An exposed run of strands and loops poses a particular chemical problem: a binder has to satisfy backbone groups that would otherwise hydrogen-bond to water, while covering nonpolar side chains interspersed with polar ones. The target here, an acetyltransferase, presented such a site. All structures and changes in binding below came from a computer model's assessment of predicted interfaces, and none was measured.

Target sequence: MLQFAPILSIQPTLLAPNVKIFTAAHPLNAEERLNGGESGQPVTIGDNCWIGGGAIINPNVTLGNNVVVASGVVVTKSFGDNVLISGCPTRVIKELK

Starting minibinder, 63 residues long: SRLTFPPEPGEQITLSSARRLAPRQEFTIIDARGRELPTRIVRRRDHYEVTIDGRTRRYPLQD

In silico complex, binder last:
């Protein structure tokens, strides 16, 4: 019987082991970097996400809701809702429902 | 529900959940100097405790 309420399919966001989140970036310009240039870059992860083991989240990344990040992936940009992301560079592999 | 930490601007992380975050999550924050800061989020009855590099702060439940 597959008639359980839809709320049973809603899961809190989970970060698998060895996930790393980078919260700051240095300038690409070498002179600015030598002068100690750095900036805090927020990371936001929405609802019902699963961040696979060993994944790395770059600064200034926003992930929407229901995003699956494959294990070991480096997330280099933001992604919207309902996607499986993987690859180098990171891309949408599959739309989730 | 959402949890934003630490409270200082610039290096914040926000996690969202329709209800409450999972009762215990562990991950690592990499700061601007490349230091690995072990991080743990524990859900309590009326707040979250977020431990970063051994220092714990309490955050009220929101939404």
């Amino acid at each position: 019987m597959l008639q359980f309420a839809p709320i049973l399919s809603i899961q809190p966001t989970l970060l698998a082991p060895n996930v790393k989140i980078f919260t700051a970036a240095h300038p690409l310009n070498a002179e600015e970097r030598l002068n100690g240039g750095e900036s805090g870059q927020p990371v936001t992860i929405g609802d019902n996400c699963w961040i696979g083991g060993g994944a790395i989240i770059n600064p200034n990344v926003t992930l929407g809701n229901n995003v699956v990040v494959a294990s070991g992936v480096v997330v280099t940009k933001s992604f919207g809702d309902n996607v499986l992301i993987s690859g180098c560079p990171t891309r949408v592999i599959k739309e989730l429902k | 529900s959402r949890l934003t930490f630490p409270p200082e601007p610039g290096e914040q992380i926000t996690l969202s959940s329709a209800r409450r975050l999972a009762p215990r999550q562990e991950f690592t924050i990499i700061d601007a100097r490349g230091r690995e800061l072990p991080t743990r989020i524990v859900r309590r009855r009326d707040h979250y405790e977020v431990t970063i590099d051994g220092r714990t702060r309490r955050y009220p439940l929101q939404d």

In the starting model, the binder's second strand paired with the target backbone, binder T28 and I30 hydrogen-bonding to target V19, I21 and T23. A binder loop, from G10 to S16, made further backbone bonds to target Q41, V43 and I45. Each mutation was made in the running best, initially this design.

Round 1 changed A to S at position 18 and was predicted to be harmless. This loop residue bonded to target D47 through its backbone, which serine did as well. Binder Q25 gained a hydrogen bond to the backbone of target T13, but with no clear benefit, and the mutation was not kept.

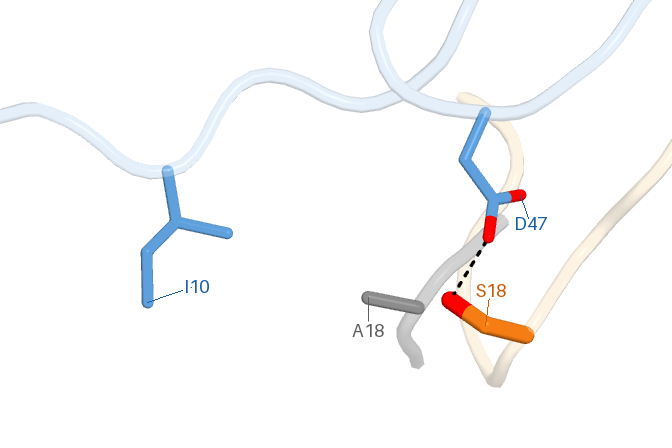
A to S at position 18, with the old side chain in gray, the new one in orange, and target I10 and D47 in blue. Dashes in these pictures mark polar contacts in a single prediction; the discussion ignores those that don't recur across predictions.

In round 2, I to T at position 30 weakened the modelled interaction. Besides pairing backbones, this second-strand isoleucine had rested against target K20 and F22. The variant could not be placed reliably, but the smaller, more polar threonine probably made a poorer partner for an aromatic ring and a lysine's hydrocarbon stem.

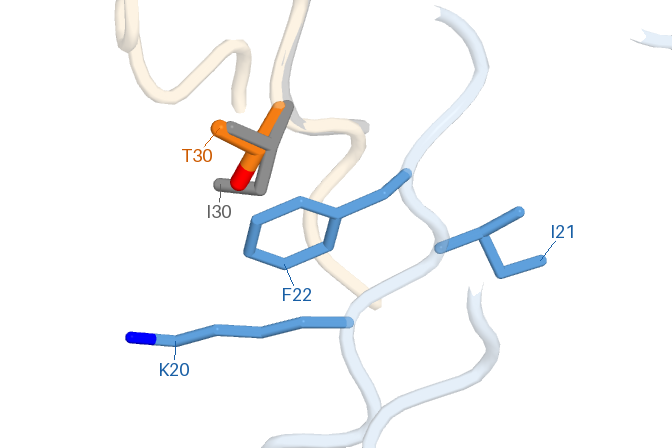
I to T at position 30, beside target K20, I21 and F22.

With S to N at position 17, in round 3, predicted affinity decreased. The loop serine had only grazed target D47, and the variant had no dependable pose, so the contacts left the loss unexplained.

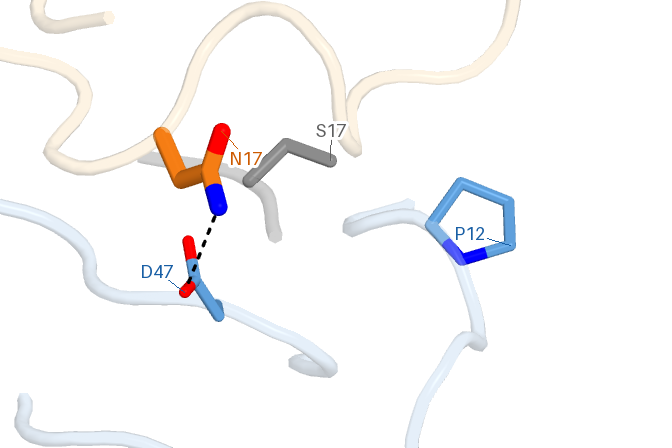
S to N at position 17, with target P12 and D47.

Round 4, D to I at position 31, was predicted to destabilize the complex severely. The aspartate, in the second strand, had made only marginal contact with target T23, yet without it the model found no convincing arrangement. Its carboxylate may have supported the binder's own local structure.

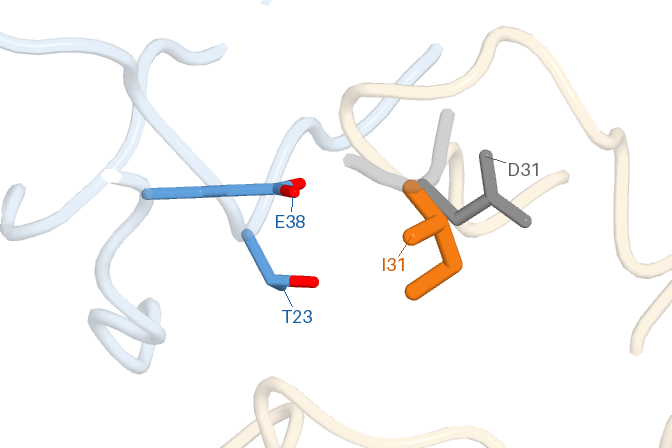
D to I at position 31, with target T23 and E38.

Changing I to T at position 13 in round 5 left the design less likely to bind, by the model. This loop isoleucine had lain against target I21 and T23. The variant's placement was uncertain, though a loss of nonpolar cover over those residues was a plausible cause.

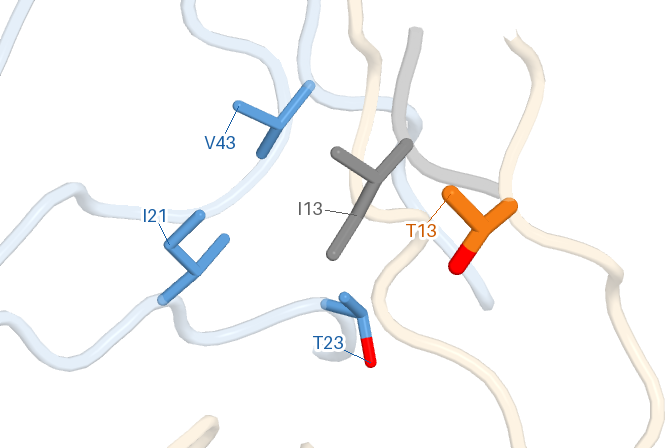
I to T at position 13, with the variant overlaid on the earlier pose beside target I21, T23 and V43.

Round 6 brought E to V at position 11, and predicted affinity hardly moved. Valine preserved the loop's contact with target T23 and also reached target G40, while binder E8 and Q25 gained hydrogen bonds to target T23 and the target T13 backbone, respectively. The extra contacts brought no evident advantage, and glutamate stayed.

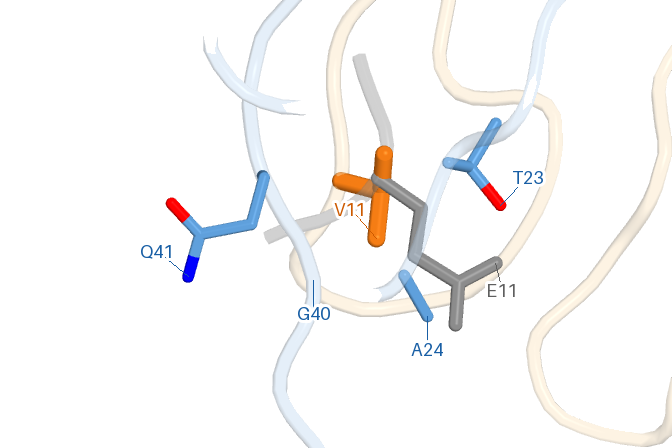
E to V at position 11, among target T23, A24, G40 and Q41.

In round 7, R to L at position 20 was predicted to be harmful. The loop arginine had merely brushed target P12, and the leucine variant could not be confidently positioned. So faint a contact did not account for the result.

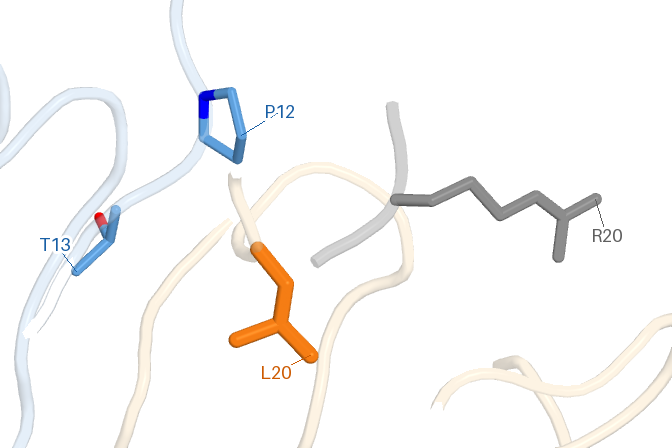
R to L at position 20, with the variant superimposed on the earlier pose near target P12 and T13.

Round 8 tried D to F at position 31, and the modelled interaction became far weaker. Again a glancing contact with target T23 gave way to an unreliable pose. Since both a branched and an aromatic hydrophobe fared badly, the position seemed to need aspartate's charge or compact polar shape. The starting design remained the running best.

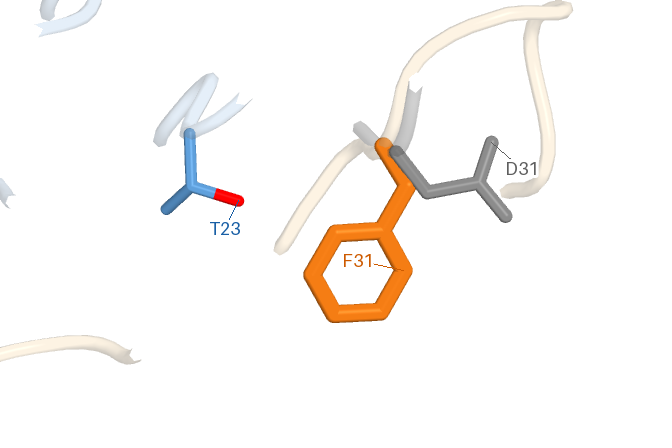
D to F at position 31, next to target T23.

Round 9, Q to M at position 25, was predicted to stabilize the complex. Glutamine in this second-strand position had hydrogen-bonded to the backbone of target L15. Methionine instead nestled against target L14 and L15, a natural setting for a flexible, nonpolar side chain.

The pose also shifted. Binder E11 and I13 left target T23, and binder Q12 lost its backbone bond to target V43. The binder's N-terminal segment moved in: L3 paired with the backbone of target I45, R2 lay against target T44, and binder T4 hydrogen-bonded to that same threonine. The gain could have come from the leucine contacts, the new strand pairing, or both. This design became the running best.

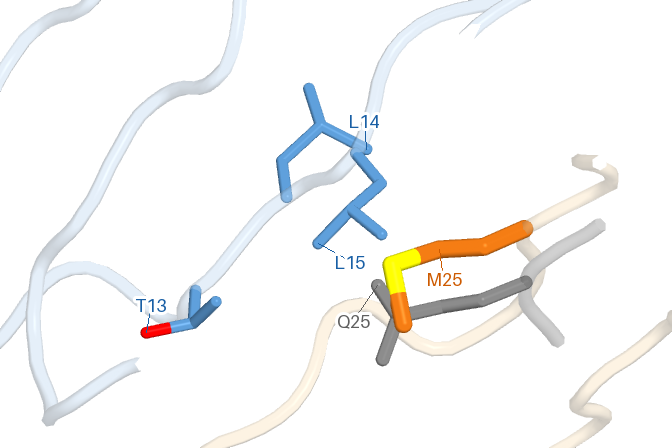
Q to M at position 25, with target T13, L14 and L15.

In round 10, E to Y at position 36 decreased predicted affinity. The third-strand glutamate had scarcely reached target K20, whereas tyrosine leaned on it. Elsewhere, however, binder T4, F5 and P7 lost interactions with target T44, V43 and G40, respectively. The local gain apparently came at the expense of the N-terminal segment, and the mutation was dropped.

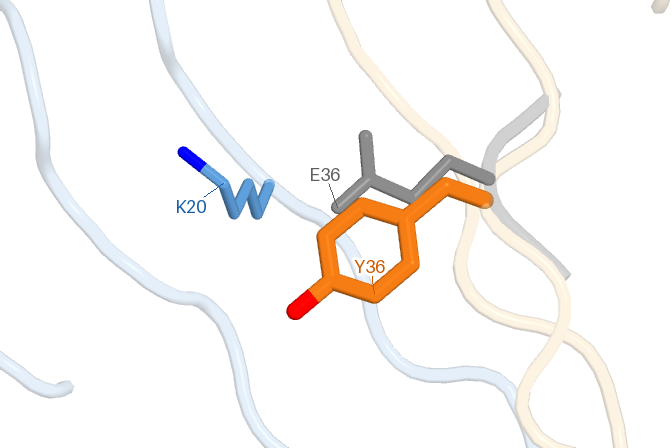
E to Y at position 36, beside target K20.

Round 11 changed T to W at position 4, which was predicted to be harmful. The first-strand threonine's hydrogen bond to target T44 disappeared, and tryptophan found no lasting partner. The pose shifted, with binder R2, L3 and F5 losing contacts while binder E11 and Q12 returned to target T23 and V43. The bulky ring may have been incompatible with seating the first strand on the target.

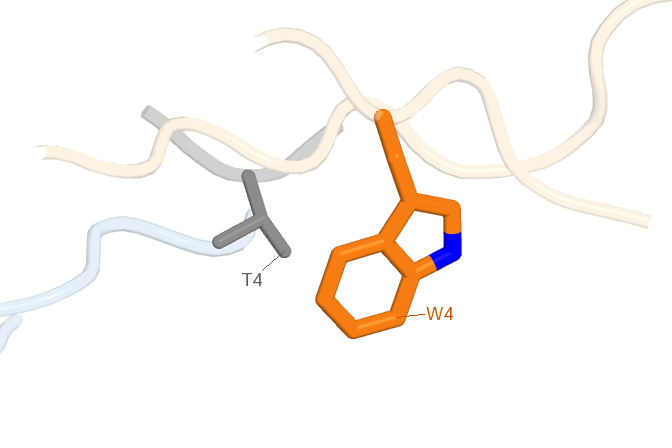
T to W at position 4, with the old binder overlaid on the new pose and no target residue close enough to draw.

After Q to P at position 12, in round 12, the modelled interaction became much stronger. Neither residue held a steady contact with the target, and binder T4 simply exchanged its hydrogen bond to target T44 for packing against target P42. That hardly explained so large a gain. Proline restricts the backbone and lacks an amide hydrogen, so it may have stiffened the loop or discouraged its earlier pairing with target V43. It joined M25 in the running best.

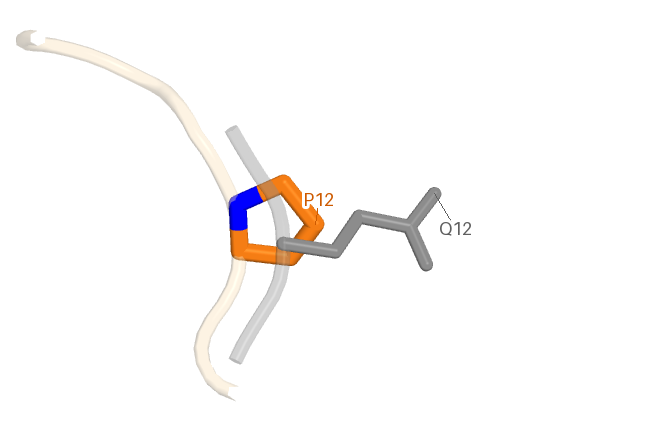
Q to P at position 12, with no target residue near enough to show.

Round 13, A to P at position 32, made binding less likely, by the model. This loop alanine had formed a backbone hydrogen bond to target H26. Proline touched target A24 instead, while binder T4 lost contact with target P42 and binder I30 with target K20. The rigid ring perhaps disturbed the adjoining strand, and alanine was retained.

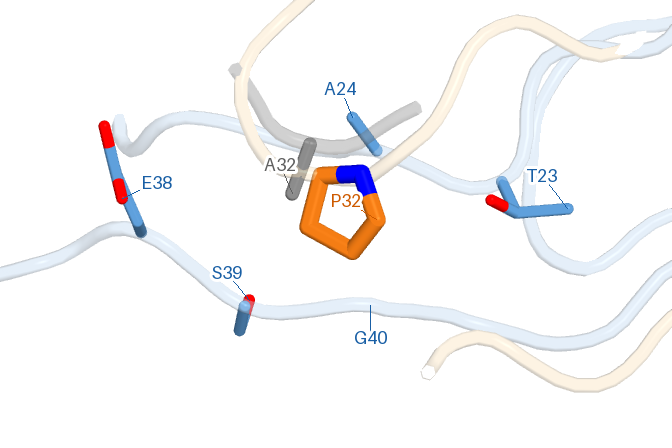
A to P at position 32, with target T23, A24, E38, S39 and G40.

In round 14, S to P at position 16 was predicted to be helpful. Serine had paired with target I45 in the starting design, but by now it had no persistent target contact, and proline made none either. Binder R2 gained a hydrogen bond to the backbone of target L63. A more constrained loop may have helped the N-terminal segment settle, and the mutation was carried forward with P12 and M25.

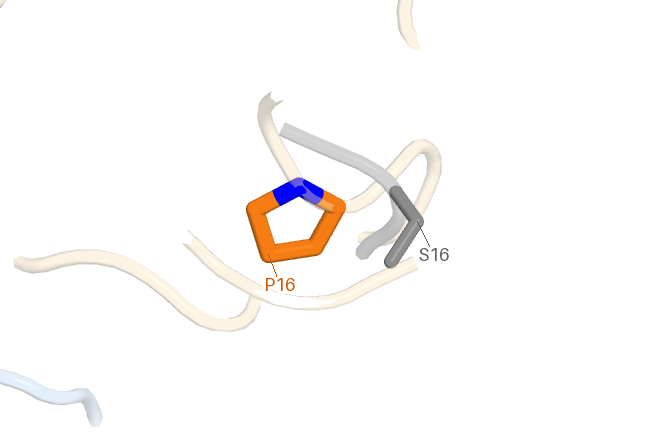
S to P at position 16, with no target residue within drawing distance.

Round 15 changed R to L at position 2, and predicted affinity decreased sharply. Arginine had stretched across target T44 and bonded to the backbone of target L63, whereas leucine engaged neither. Binder L3 and F5 lost their backbone pairing with target I45 and V43, and the pose shifted to bring binder I13 and T14 onto the target. Arginine's reach and hydrogen-bond donors probably helped secure the first strand, and it stayed.

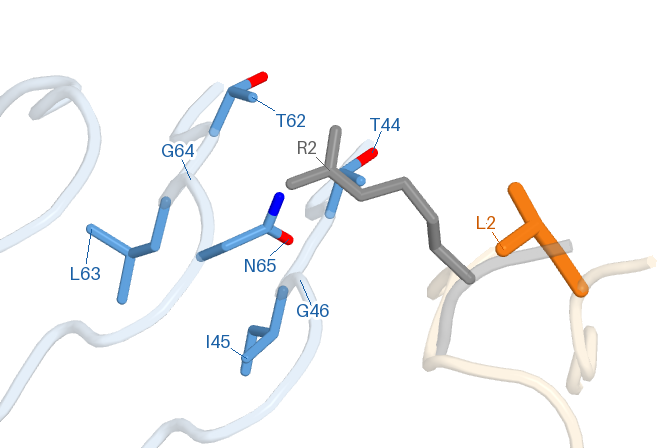
R to L at position 2, with target residues including T44, I45 and L63.

In round 16, A to V at position 32 left the modelled interaction about as strong as before. Valine gave up the backbone bond to target H26 but made packing contacts with target A24, H26 and E38. Set beside the proline result, this suggested that the bond could be traded for packing if neighboring contacts survived. The running best was unchanged.

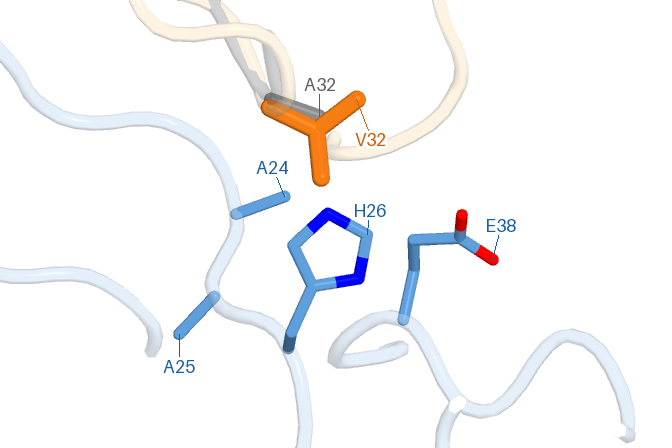
A to V at position 32, among target A24, A25, H26 and E38.

The overall best was the round 14 design, combining Q to M at position 25, Q to P at position 12 and S to P at position 16. Its interface was modelled with confidence, and it was predicted to be far more likely to bind than the start.

Final sequence: SRLTFPPEPGEPITLPSARRLAPRMEFTIIDARGRELPTRIVRRRDHYEVTIDGRTRRYPLQD

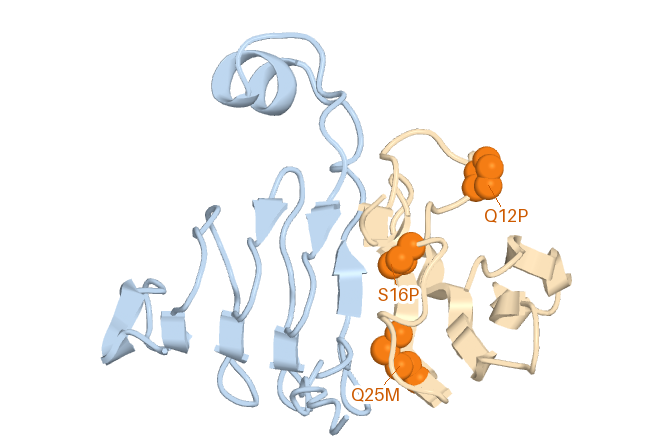
The whole final complex, with the target in pale blue, the binder in pale orange, and side chains that differ from the start as orange spheres.

Overall, the predictions favored a binder that paired backbones along two stretches: binder L3 and F5 with target I45 and V43, and binder T28 and I30 with target V19, I21 and T23. Nonpolar side chains accompanied that pairing, with binder M25 on target L14 and L15, the rings of binder F5 and F27 on target I21, and binder I30 on target K20 and F22. Long, charged side chains suited the flanks, where binder R2 reached the target L63 backbone and binder R20 formed a salt bridge with target D47 in the final pose.

The model also preferred proline at binder loop positions 12 and 16, off the interface, and accepted alanine or valine at 32. It most strongly disfavored hydrophobic replacements for binder D31 and R2. Other binder changes to avoid, on these predictions, were threonine at 30, tryptophan at 4, tyrosine at 36 and proline at 32, along with threonine at 13, asparagine at 17 and leucine at 20 in the starting pose.